Side-chain swaps in an antibody Fv against a Streptomyces Nudix hydrolase

The surface covered by this antibody Fv consists of one helix, the loops on either side of it, a short stretch of strand and a further loop from later in the chain. It belongs to a Nudix hydrolase domain-containing protein from Streptomyces, and it mixes acidic side chains with small nonpolar ones.

Target sequence: MRRRVSAYAVVTRRDALLLTRLSAASPVFTPGLWHLPGGGIDPGEQPVEALARELAEETGLTLTGARLLDARTYAARRNGIDWHLVGLFYAVEVAPGTPVVVEAEGSTAAVAWRPRSGLTGAELSPAAADALTLLAHPAR

Starting design: VH: QVQLVQSGAEVKKPGASVKVSCKASGYTHNIYDVNWVRQAPGQGLEWIGWIFWNIGLTKYNEKFKGRVTMTRDTSISTAYMELSRLRSDDTAVYYCATTVYGGGRNTDYWGQGTLVTVSS VL: DIQMTQSPSSLSASVGDRVTITCKASQNVKKRLAWFQQKPGKAPKALIYSASNLESGVPSRFSGSGSGTDFTLTISSLQPEDFATYYCQQRRFSPWTFGQGTKLEIK

Predicted complex (target, then binder):
């Protein structure tokens, strides 16, 4: 059992959510699923520091603000490894720009604004599915 | 394009402080961070720290902890690095450098450098 | 601190040569490694980010490879303007340490 703490960005534009499509290099979740921008917090990083870095690498967008929404845990099995993941979810604001994947050969194959009404649970990572739930039922 | 222009050379005595400025011009609203790097005469590069542009979060090389402060004023697109309790081995050229995202790529820009000489 | 060891410390080469410079990290830095070029009296210039991504405006004769602890900068056909000192830098663990540099001189 390996443990990981990740920071995830929930970035919205009207009816769309910013999502990243996982590549074969994904360490935790299944390739081909749509996932949230973000990733593991390295030793010595603050969560927002890691979030800003991952957002830049995966989407080319610059974080301008972040607010913690929720924390959730996930169990996953990938390449013979059992994961216990703690995900920190942030509502994130970004500077203007068109998202594109910047990091070559990373865990992100594509990035897109995805209309929320067109998403199904089968195409989403567990974290991305939870982001939709958070957006549908905003914190009181 | 982004251009970084640093403040001029400084001569200081041991125990003093120096504050170097780094003004960004051009297409500056996508600045990600500002790094500060120094180079002693005839030596290699040494990272001092960085400041995250939008939130002001800083991270310093522990070698300088307690002596370095990095700030920025986004309204005039200027970053600052202050080094206190100077000693002779702080003599170096001090560079600011920034990463800017745009057009699906990142681009790294460097200031011209600021020579700080610490002598009795 | 992560130590970054470059090899060789210096080399002489001719225009048109293929040049390879290596950088070894004391710990796994994933692909969070950058390469810089510096000419005398000038600020460093970024060449490669994230181990293998070419910076904007850098000629295609430059390339980077590697992950983890072992990294390589390659110049496929050396040009007169490429004689300089080259540095690697890891950006995974604070402090973001540089290698000691590799001086590339004309033969």
């Amino acid at each position: 059992m390996r443990r990981r703490v990740s920071a995830y960005a929930v970035v919205t534009r009207r009816d769309a959510l910013l999502l990243t499509r996982l590549s074969a290099a994904s360490p935790v979740f299944t390739p081909g699923l749509w996932h949230l921008p973000g990733g593991g917090i390295d030793p010595g990083e603050q969560p927002v520091e890691a979030l800003a870095r991952e957002l830049a690498e995966e989407t080319g967008l610059t974080l301008t603000g972040a607010r913690l929404l929720d924390a959730r845990t996930y169990a996953a099995r990938r390449n013979g490894i059992d994961w216990h993941l703690v995900g920190l979810f942030y509502a994130v604001e970004v500077a203007p720009g068109t998202p594109v994947v910047v990091e070559a050969e990373g865990s992100t194959a594509a990035v897109a604004w995805r209309p929320r009404s067109g998403l199904t649970g089968a195409e989403l990572s567990p974290a991305a599915a939870d982001a939709l739930t958070l957006l549908a039922h905003p914190a009181r | 394009q982004v251009q970084l222009v640093q403040s001029g050379a400084e001569v200081k005595k041991p125990g003093a402080s120096v504050k170097v400025s780094c003004k960004a011009s051009g297409y500056t609203h996508n600045i990600y961070d500002v790094n500060w790097v120094r180079q002693a005469p005839g030596q290699g590069l040494e990272w001092i720290g960085w400041i995250f542009w939008n939130i002001g979060l800083t991270k310093y090389n522990e070698k300088f902890k307690g002596r370095v402060t990095m700030t920025r004023d986004t309204s005039i697109s200027t970053a600052y690095m202050e080094l206190s309790r100077l000693r002779s081995d702080d003599t170096a050229v001090y560079y600011c450098a920034t990463t800017v995202y745009g057009g699906g790529r990142n681009t790294d820009y460097w200031g011209q450098g600021t020579l700080v000489t610490v002598s009795s | 601190d992560i130590q970054m060891t470059q090899s060789p410390s210096s080399l002489s080469a001719s225009v048109g040569d293929r040049v390879t410079i290596t950088c070894k990290a004391s710990q796994n830095v994933k692909k969070r490694l950058a390469w810089f070029q510096q000419k005398p009296g000038k600020a460093p210039k970024a060449l490669i980010y994230s181990a293998s991504n070419l910076e904007s405006g850098v000629p295609s004769r430059f390339s980077g490879s590697g992950s983890g602890t072992d990294f390589t900068l390659t110049i496929s056909s050396l040009q007169p303007e490429d004689f300089a000192t080259y540095y690697c830098q890891q950006r995974r663990f604070s402090p973001w340490t540089f290698g000691q540099g590799t001086k590339l001189e004309i033969k």

Binder residues carry the prefix VH or VL, and all others belong to the target. Numbering runs sequentially along each chain and follows no antibody scheme. All structures and outcomes here are computed from a model, so they are plausible but untested by experiment.

At the start, VH lies over the helix at Glu49, Ala52 and Ala56 and reaches Leu63 and Thr64 beyond it. VL meets Asp42, Pro43 and Glu45 in the preceding loop, Arg53 in the helix, and Val102 and Glu105 in the later loop. Each design is made from and compared with the baseline, meaning the best design so far.

1. The first design combines VH R105K and VH N106A in CDR-H3, where neither original residue has a steady contact with the target. It scores above the starting design and becomes the baseline. Both new residues graze Val102, and VL Arg92 now rests against its salt-bridge partner, Asp42. Smaller side chains may let the loop settle more easily beside Val102, although the contributions of the two swaps cannot be separated.

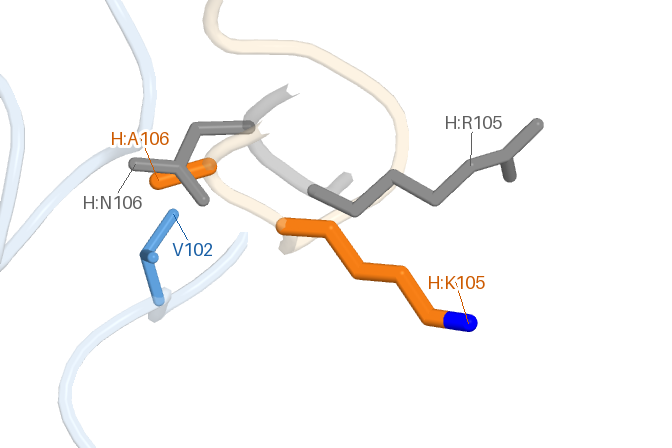
VH R105K and VH N106A beside Val102, with old side chains in gray, new ones in orange and target residues in blue. These views use one predicted model apiece and draw its polar contacts as dashes; some don't hold up in repeat predictions, and the text doesn't count them.

2. VH D108E lengthens an acidic CDR-H3 side chain that makes no lasting target contact. The design scores above the baseline, and the swap is carried forward. The glutamate does not engage the target either, but contacts change elsewhere: VH Tyr32 and VH Asn54 both reach Thr62, the latter through a hydrogen bond, and VH Phe52 trades Leu63 for Glu49. The benefit is probably indirect, perhaps a small adjustment in how VH sits.

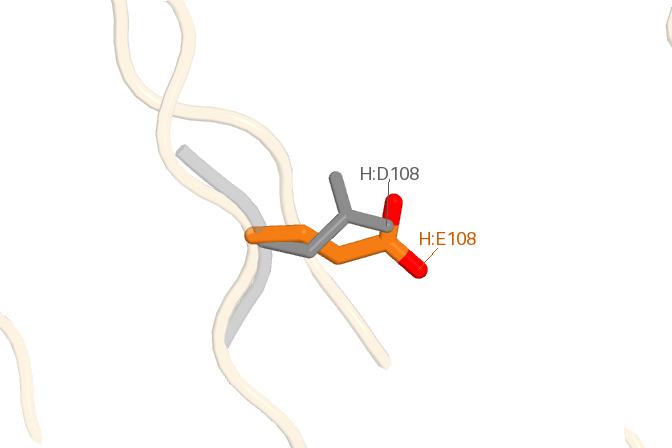
VH D108E, with no target residue near enough to be drawn.

3. Two swaps come together, VH D33G in CDR-H1 and VL F93Y in CDR-L3. The aspartate has no regular partner on the target, while the phenylalanine lies against Pro43. This design scores about level with the baseline, and neither swap is kept. Tyrosine preserves the Pro43 contact. VH Leu57 and VH Lys59 replace VH Trp50 in packing against Glu49, while the hydrogen bond from VH Asn54 to Leu63 and the salt bridge from VL Arg32 to Glu45 disappear. The gains and losses may cancel.

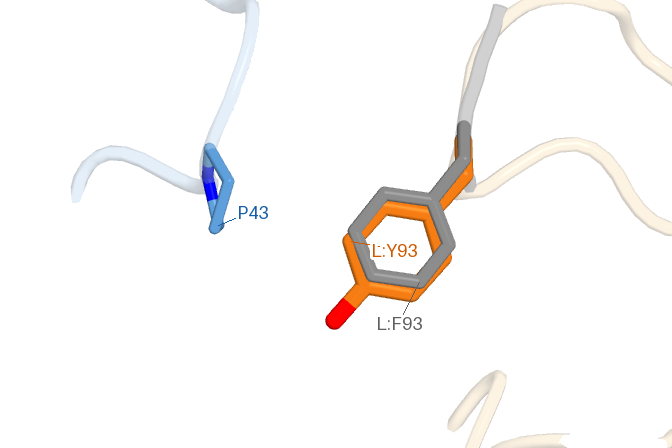
VL F93Y next to Pro43.

4. VL N53K replaces a CDR-L2 asparagine that only brushes Val102 and Ala104, and VL R92K replaces the CDR-L3 arginine that lies against Asp42 and forms a salt bridge with it. The pair scores below the baseline and is dropped. VL Lys53 hydrogen-bonds to the Val102 backbone and touches Glu103, while VL Lys92 keeps the salt bridge without the close packing. VH also loses its Tyr32 and Asn54 contacts with Thr62 and its Ile55 contact with Leu63. Arginine's broad guanidinium group may fit Asp42 better than an amine does, but either swap could be responsible.

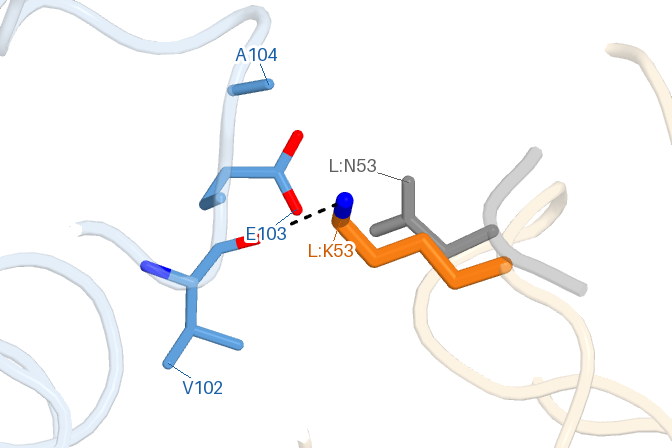
VL N53K with Val102, Glu103 and Ala104.

5. VH T28I and VH H29P alter adjacent CDR-H1 residues, neither in steady contact with the target. The score is essentially unchanged, so the baseline stands. Isoleucine and proline likewise find no partner, which suggests that this part of the loop contributes little to the interface.

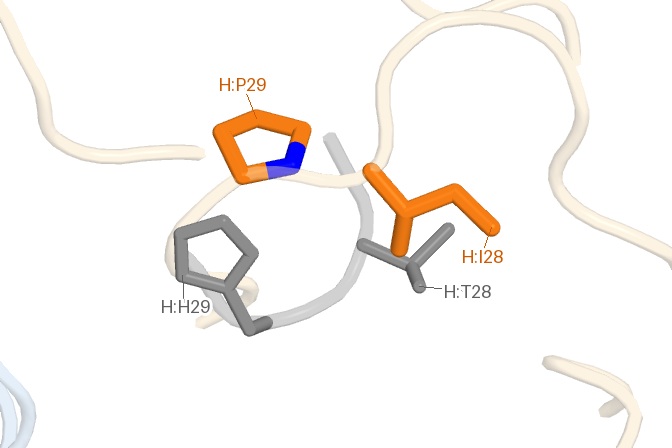
VH T28I and VH H29P, with the old binder laid onto the new pose and no target residue close enough to show.

6. This design pairs VL R32P with VL N53S. In CDR-L1, VL Arg32 forms salt bridges with Asp42 and Glu45 and lies against Arg53 despite their like charges, whereas VL Asn53 only skims Val102 and Ala104. The result scores far below the baseline and is discarded. The model cannot place the Fv reliably, so no new contacts can be described. Proline removes the charge and constrains the backbone, making it the likelier cause, though the serine is not tested alone.

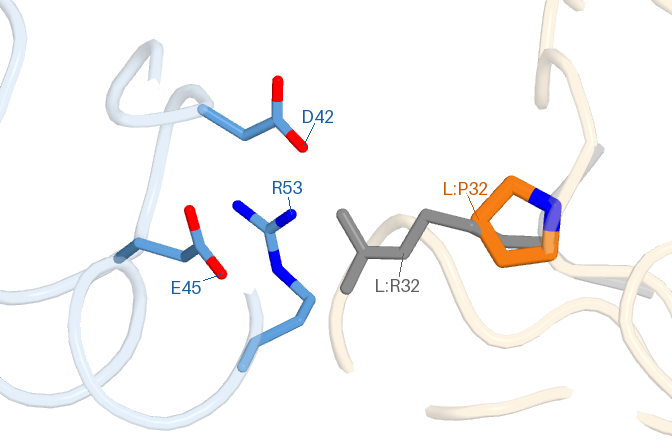
VL R32P laid onto the baseline pose, near Asp42, Glu45 and Arg53.

7. VH H29P now appears by itself, again replacing a histidine with no stable target contact. It scores on a par with the baseline and is not retained. The proline gains no contact, and its rigid ring appears to be tolerated at this point in CDR-H1.

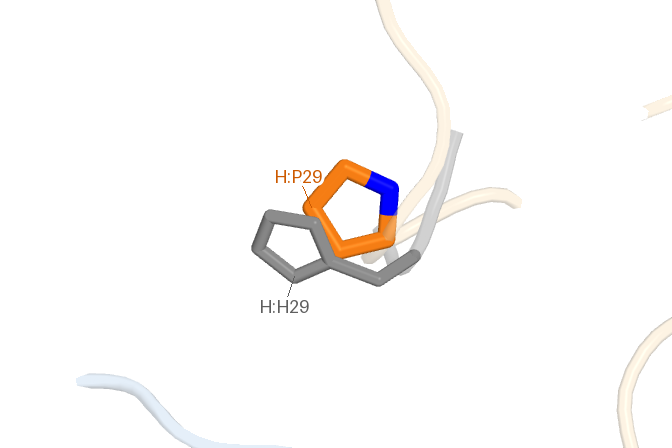
VH H29P, with no target residue within drawing distance.

8. VL K31W puts tryptophan in place of the CDR-L1 lysine that forms a salt bridge with Glu105. The design scores far below the baseline, which stays as it is. No dependable arrangement of the complex emerges. Because the swap is made alone, the loss belongs to this position. A bulky neutral ring cannot supply the charge pairing and may also crowd the acidic loop.

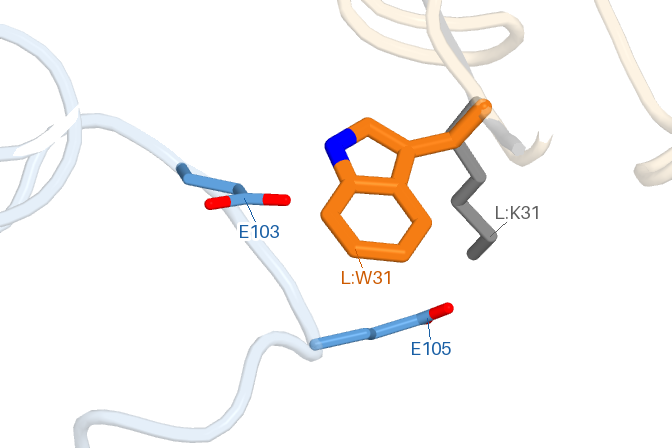
VL K31W superimposed on the baseline pose, with Glu103 and Glu105.

9. In CDR-H2, VH F52L replaces a phenylalanine that sits against Glu49 and Ala52 on the helix. Leucine scores above the baseline and is carried forward. It makes only slight contact with Ala52, while VH Leu57 now lies against Glu49 and VL Arg32 loses its salt bridge to Glu45. These contacts do not readily explain the gain. One possibility is that a smaller hydrophobic side chain lets its neighbours fit the helix more comfortably.

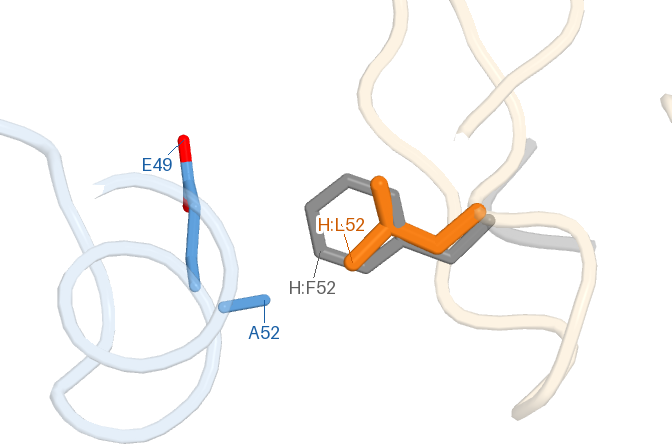
VH F52L beside Glu49 and Ala52.

10. VH I31V trims one carbon from a CDR-H1 residue that lightly touches Thr62. The design scores much the same as the baseline, and isoleucine stays. Valine makes the same glancing contact, so the extra carbon seems to matter little.

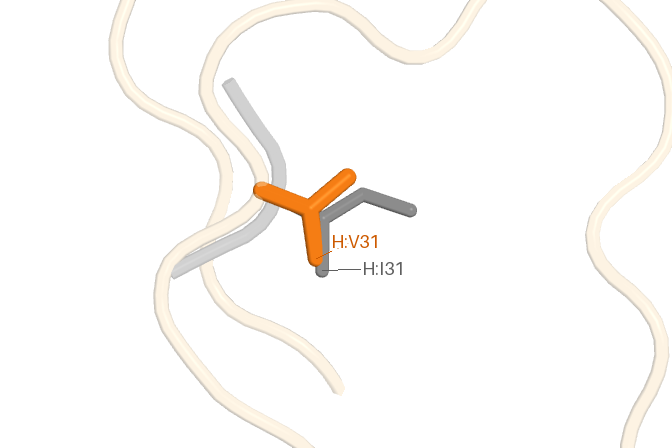
VH I31V, with no target residue close enough to appear.

11. VL R32N exchanges the arginine that pairs with Asp42 and lies alongside Arg53 for a shorter, neutral residue. Its score falls far below the baseline, and the swap is rejected. Asparagine holds no steady contact, the Fv shifts on the target, and VL Arg92 loses both its salt bridge and its packing with Asp42. The arginine at VL position 32 therefore appears to anchor this region, and any relief of repulsion from Arg53 does not make up for its removal.

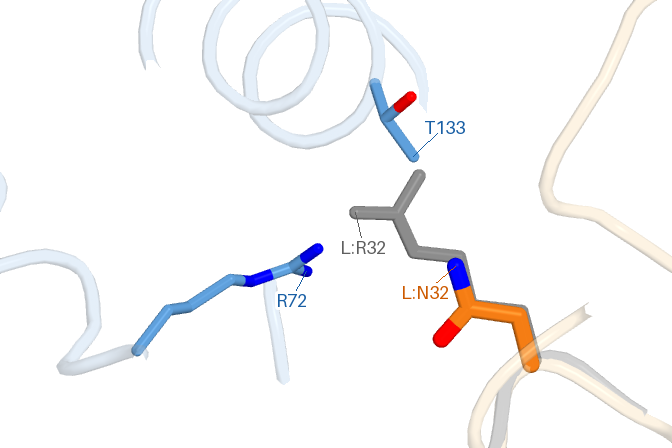
VL R32N with Arg72 and Thr133, the old binder laid onto the new pose.

12. VL F93Y, this time alone, adds a hydroxyl to the ring that covers Pro43. The score is comparable to the baseline, which keeps its phenylalanine. Tyrosine covers Pro43 too. Aromatic faces commonly pack well against proline, and either ring seems adequate here.

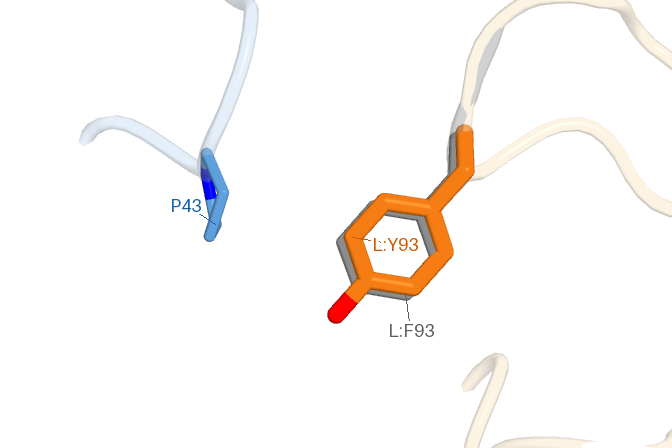
VL F93Y and the target's Pro43.

13. VL K31I and VL R92Y change two basic residues: the lysine paired with Glu105 and the arginine that meets Asp42 through both charge and packing. Together they score far below the baseline, and neither is adopted. The predicted placement is too uncertain for contacts to be assigned. Loss of the salt bridges is the likely explanation, in agreement with VL K31W, although the share due to the tyrosine is unknown.

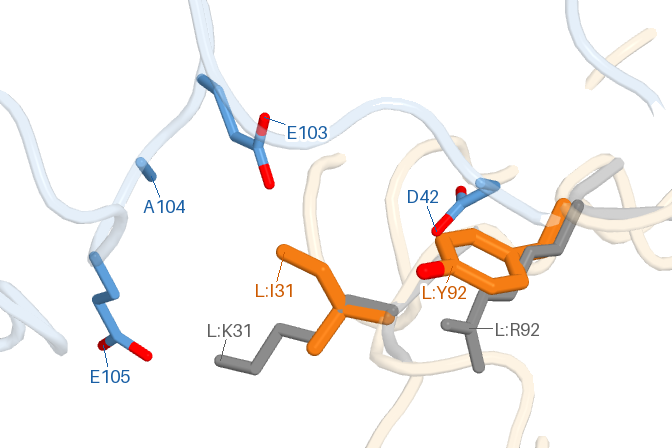
VL K31I and VL R92Y laid onto the baseline pose, with Asp42, Glu103, Ala104 and Glu105.

14. VH L57K introduces a positive charge where leucine rests against Glu49, and VH K105Q removes one where lysine grazes Val102. This combination scores far below the baseline and is set aside. The model finds no trustworthy position for the Fv, so contacts cannot explain the result. Lysine might be expected to pair with Glu49, but VH Lys59 already does so, and a second charge could compete with it. The charge lost from CDR-H3 could equally matter against so acidic a surface.

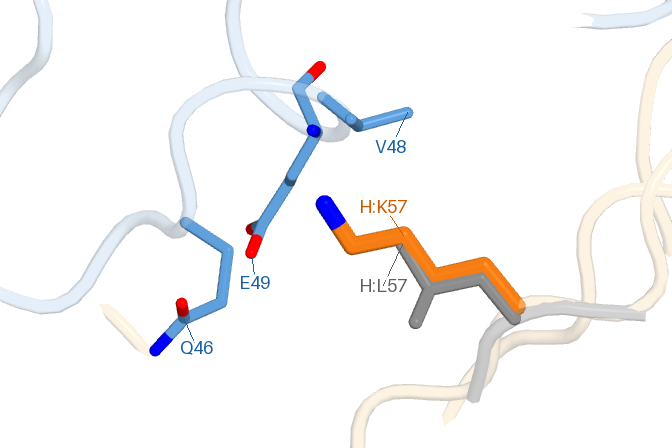
VH L57K overlaid on the baseline pose, near Gln46, Val48 and Glu49.

15. VH Y32A and VH N54S shorten residues in CDR-H1 and CDR-H2. The tyrosine spans Ala52, Ala56 and Thr62 and hydrogen-bonds to the Arg53 backbone. The asparagine hydrogen-bonds to Thr62 and the Leu63 backbone while touching Thr64. The design scores below the baseline and is not kept. Alanine just reaches Thr62, and serine retains only the Thr64 contact. VH Asn30 gains a backbone hydrogen bond with Thr62, but VH Ile55, VH Leu57 and VH Tyr101 lose contact with Thr64, Glu49 and Gly60, respectively. Reduced packing and hydrogen bonding probably account for the decline, which cannot be assigned to one swap.

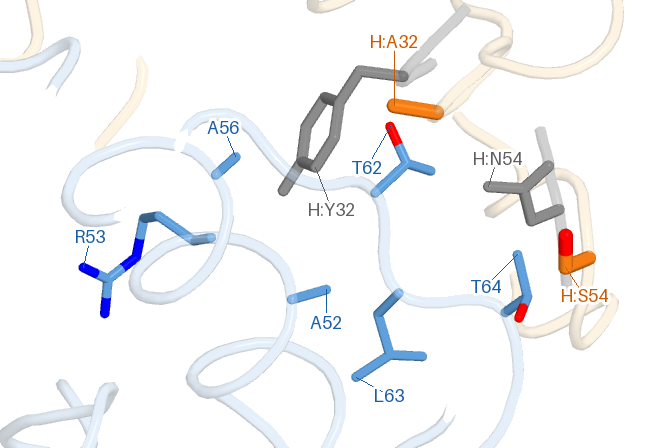
VH Y32A and VH N54S among Ala52, Arg53, Ala56, Thr62, Leu63 and Thr64.

The best design overall is design 9, which carries F52L, R105K, N106A and D108E, all in VH. It scores far above the starting design, and its interface is predicted with confidence.

Final design: VH: QVQLVQSGAEVKKPGASVKVSCKASGYTHNIYDVNWVRQAPGQGLEWIGWILWNIGLTKYNEKFKGRVTMTRDTSISTAYMELSRLRSDDTAVYYCATTVYGGGKATEYWGQGTLVTVSS VL: DIQMTQSPSSLSASVGDRVTITCKASQNVKKRLAWFQQKPGKAPKALIYSASNLESGVPSRFSGSGSGTDFTLTISSLQPEDFATYYCQQRRFSPWTFGQGTKLEIK

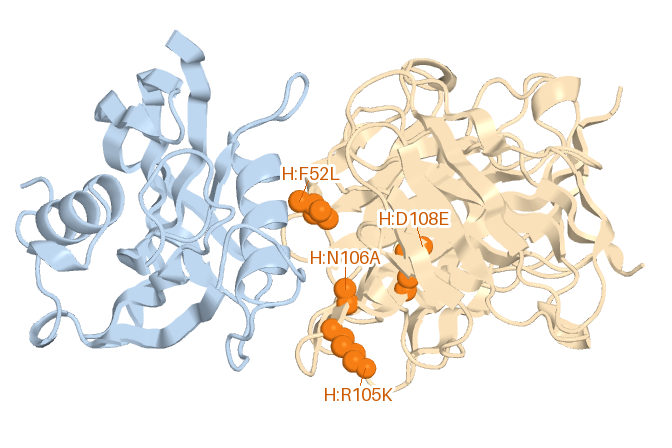
The whole final complex, with the target in pale blue, the binder in pale orange and side chains that differ from the start as orange spheres.

Against this target, the predictions favor positive VL side chains facing the acidic loops. The clearest cases are VL Lys31 at Glu105 and VL Arg32 at Asp42, each tested by a single swap. VL Lys30 and VL Arg92 complete the group around Asp42, and either phenylalanine or tyrosine at VL position 93 covers Pro43.

Across the helix and strand, the modelled interface relies on aromatic and aliphatic packing with a few polar links. VH Tyr32 and VH Tyr101 cover the helix around Ala56, VH Asn54 and VH Ile55 meet the stretch from Thr62 to Thr64, and VH Trp50, VH Leu57 and VH Lys59 surround Glu49. None of these is varied alone. The predicted gains come from positions with little or no direct contact in the final design: leucine at VH 52, lysine and alanine together at VH 105 and 106, and glutamate at VH 108.

Above all, the predictions argue against neutral replacements for VL Lys31 or VL Arg32. They also disfavor shortening VH Tyr32 and VH Asn54 together, combining VH L57K with VH K105Q, and combining VL N53K with VL R92K. That last pair adds a positive charge, which suggests that even on this acidic surface, predicted binding depends on where a charge sits and which side chain carries it.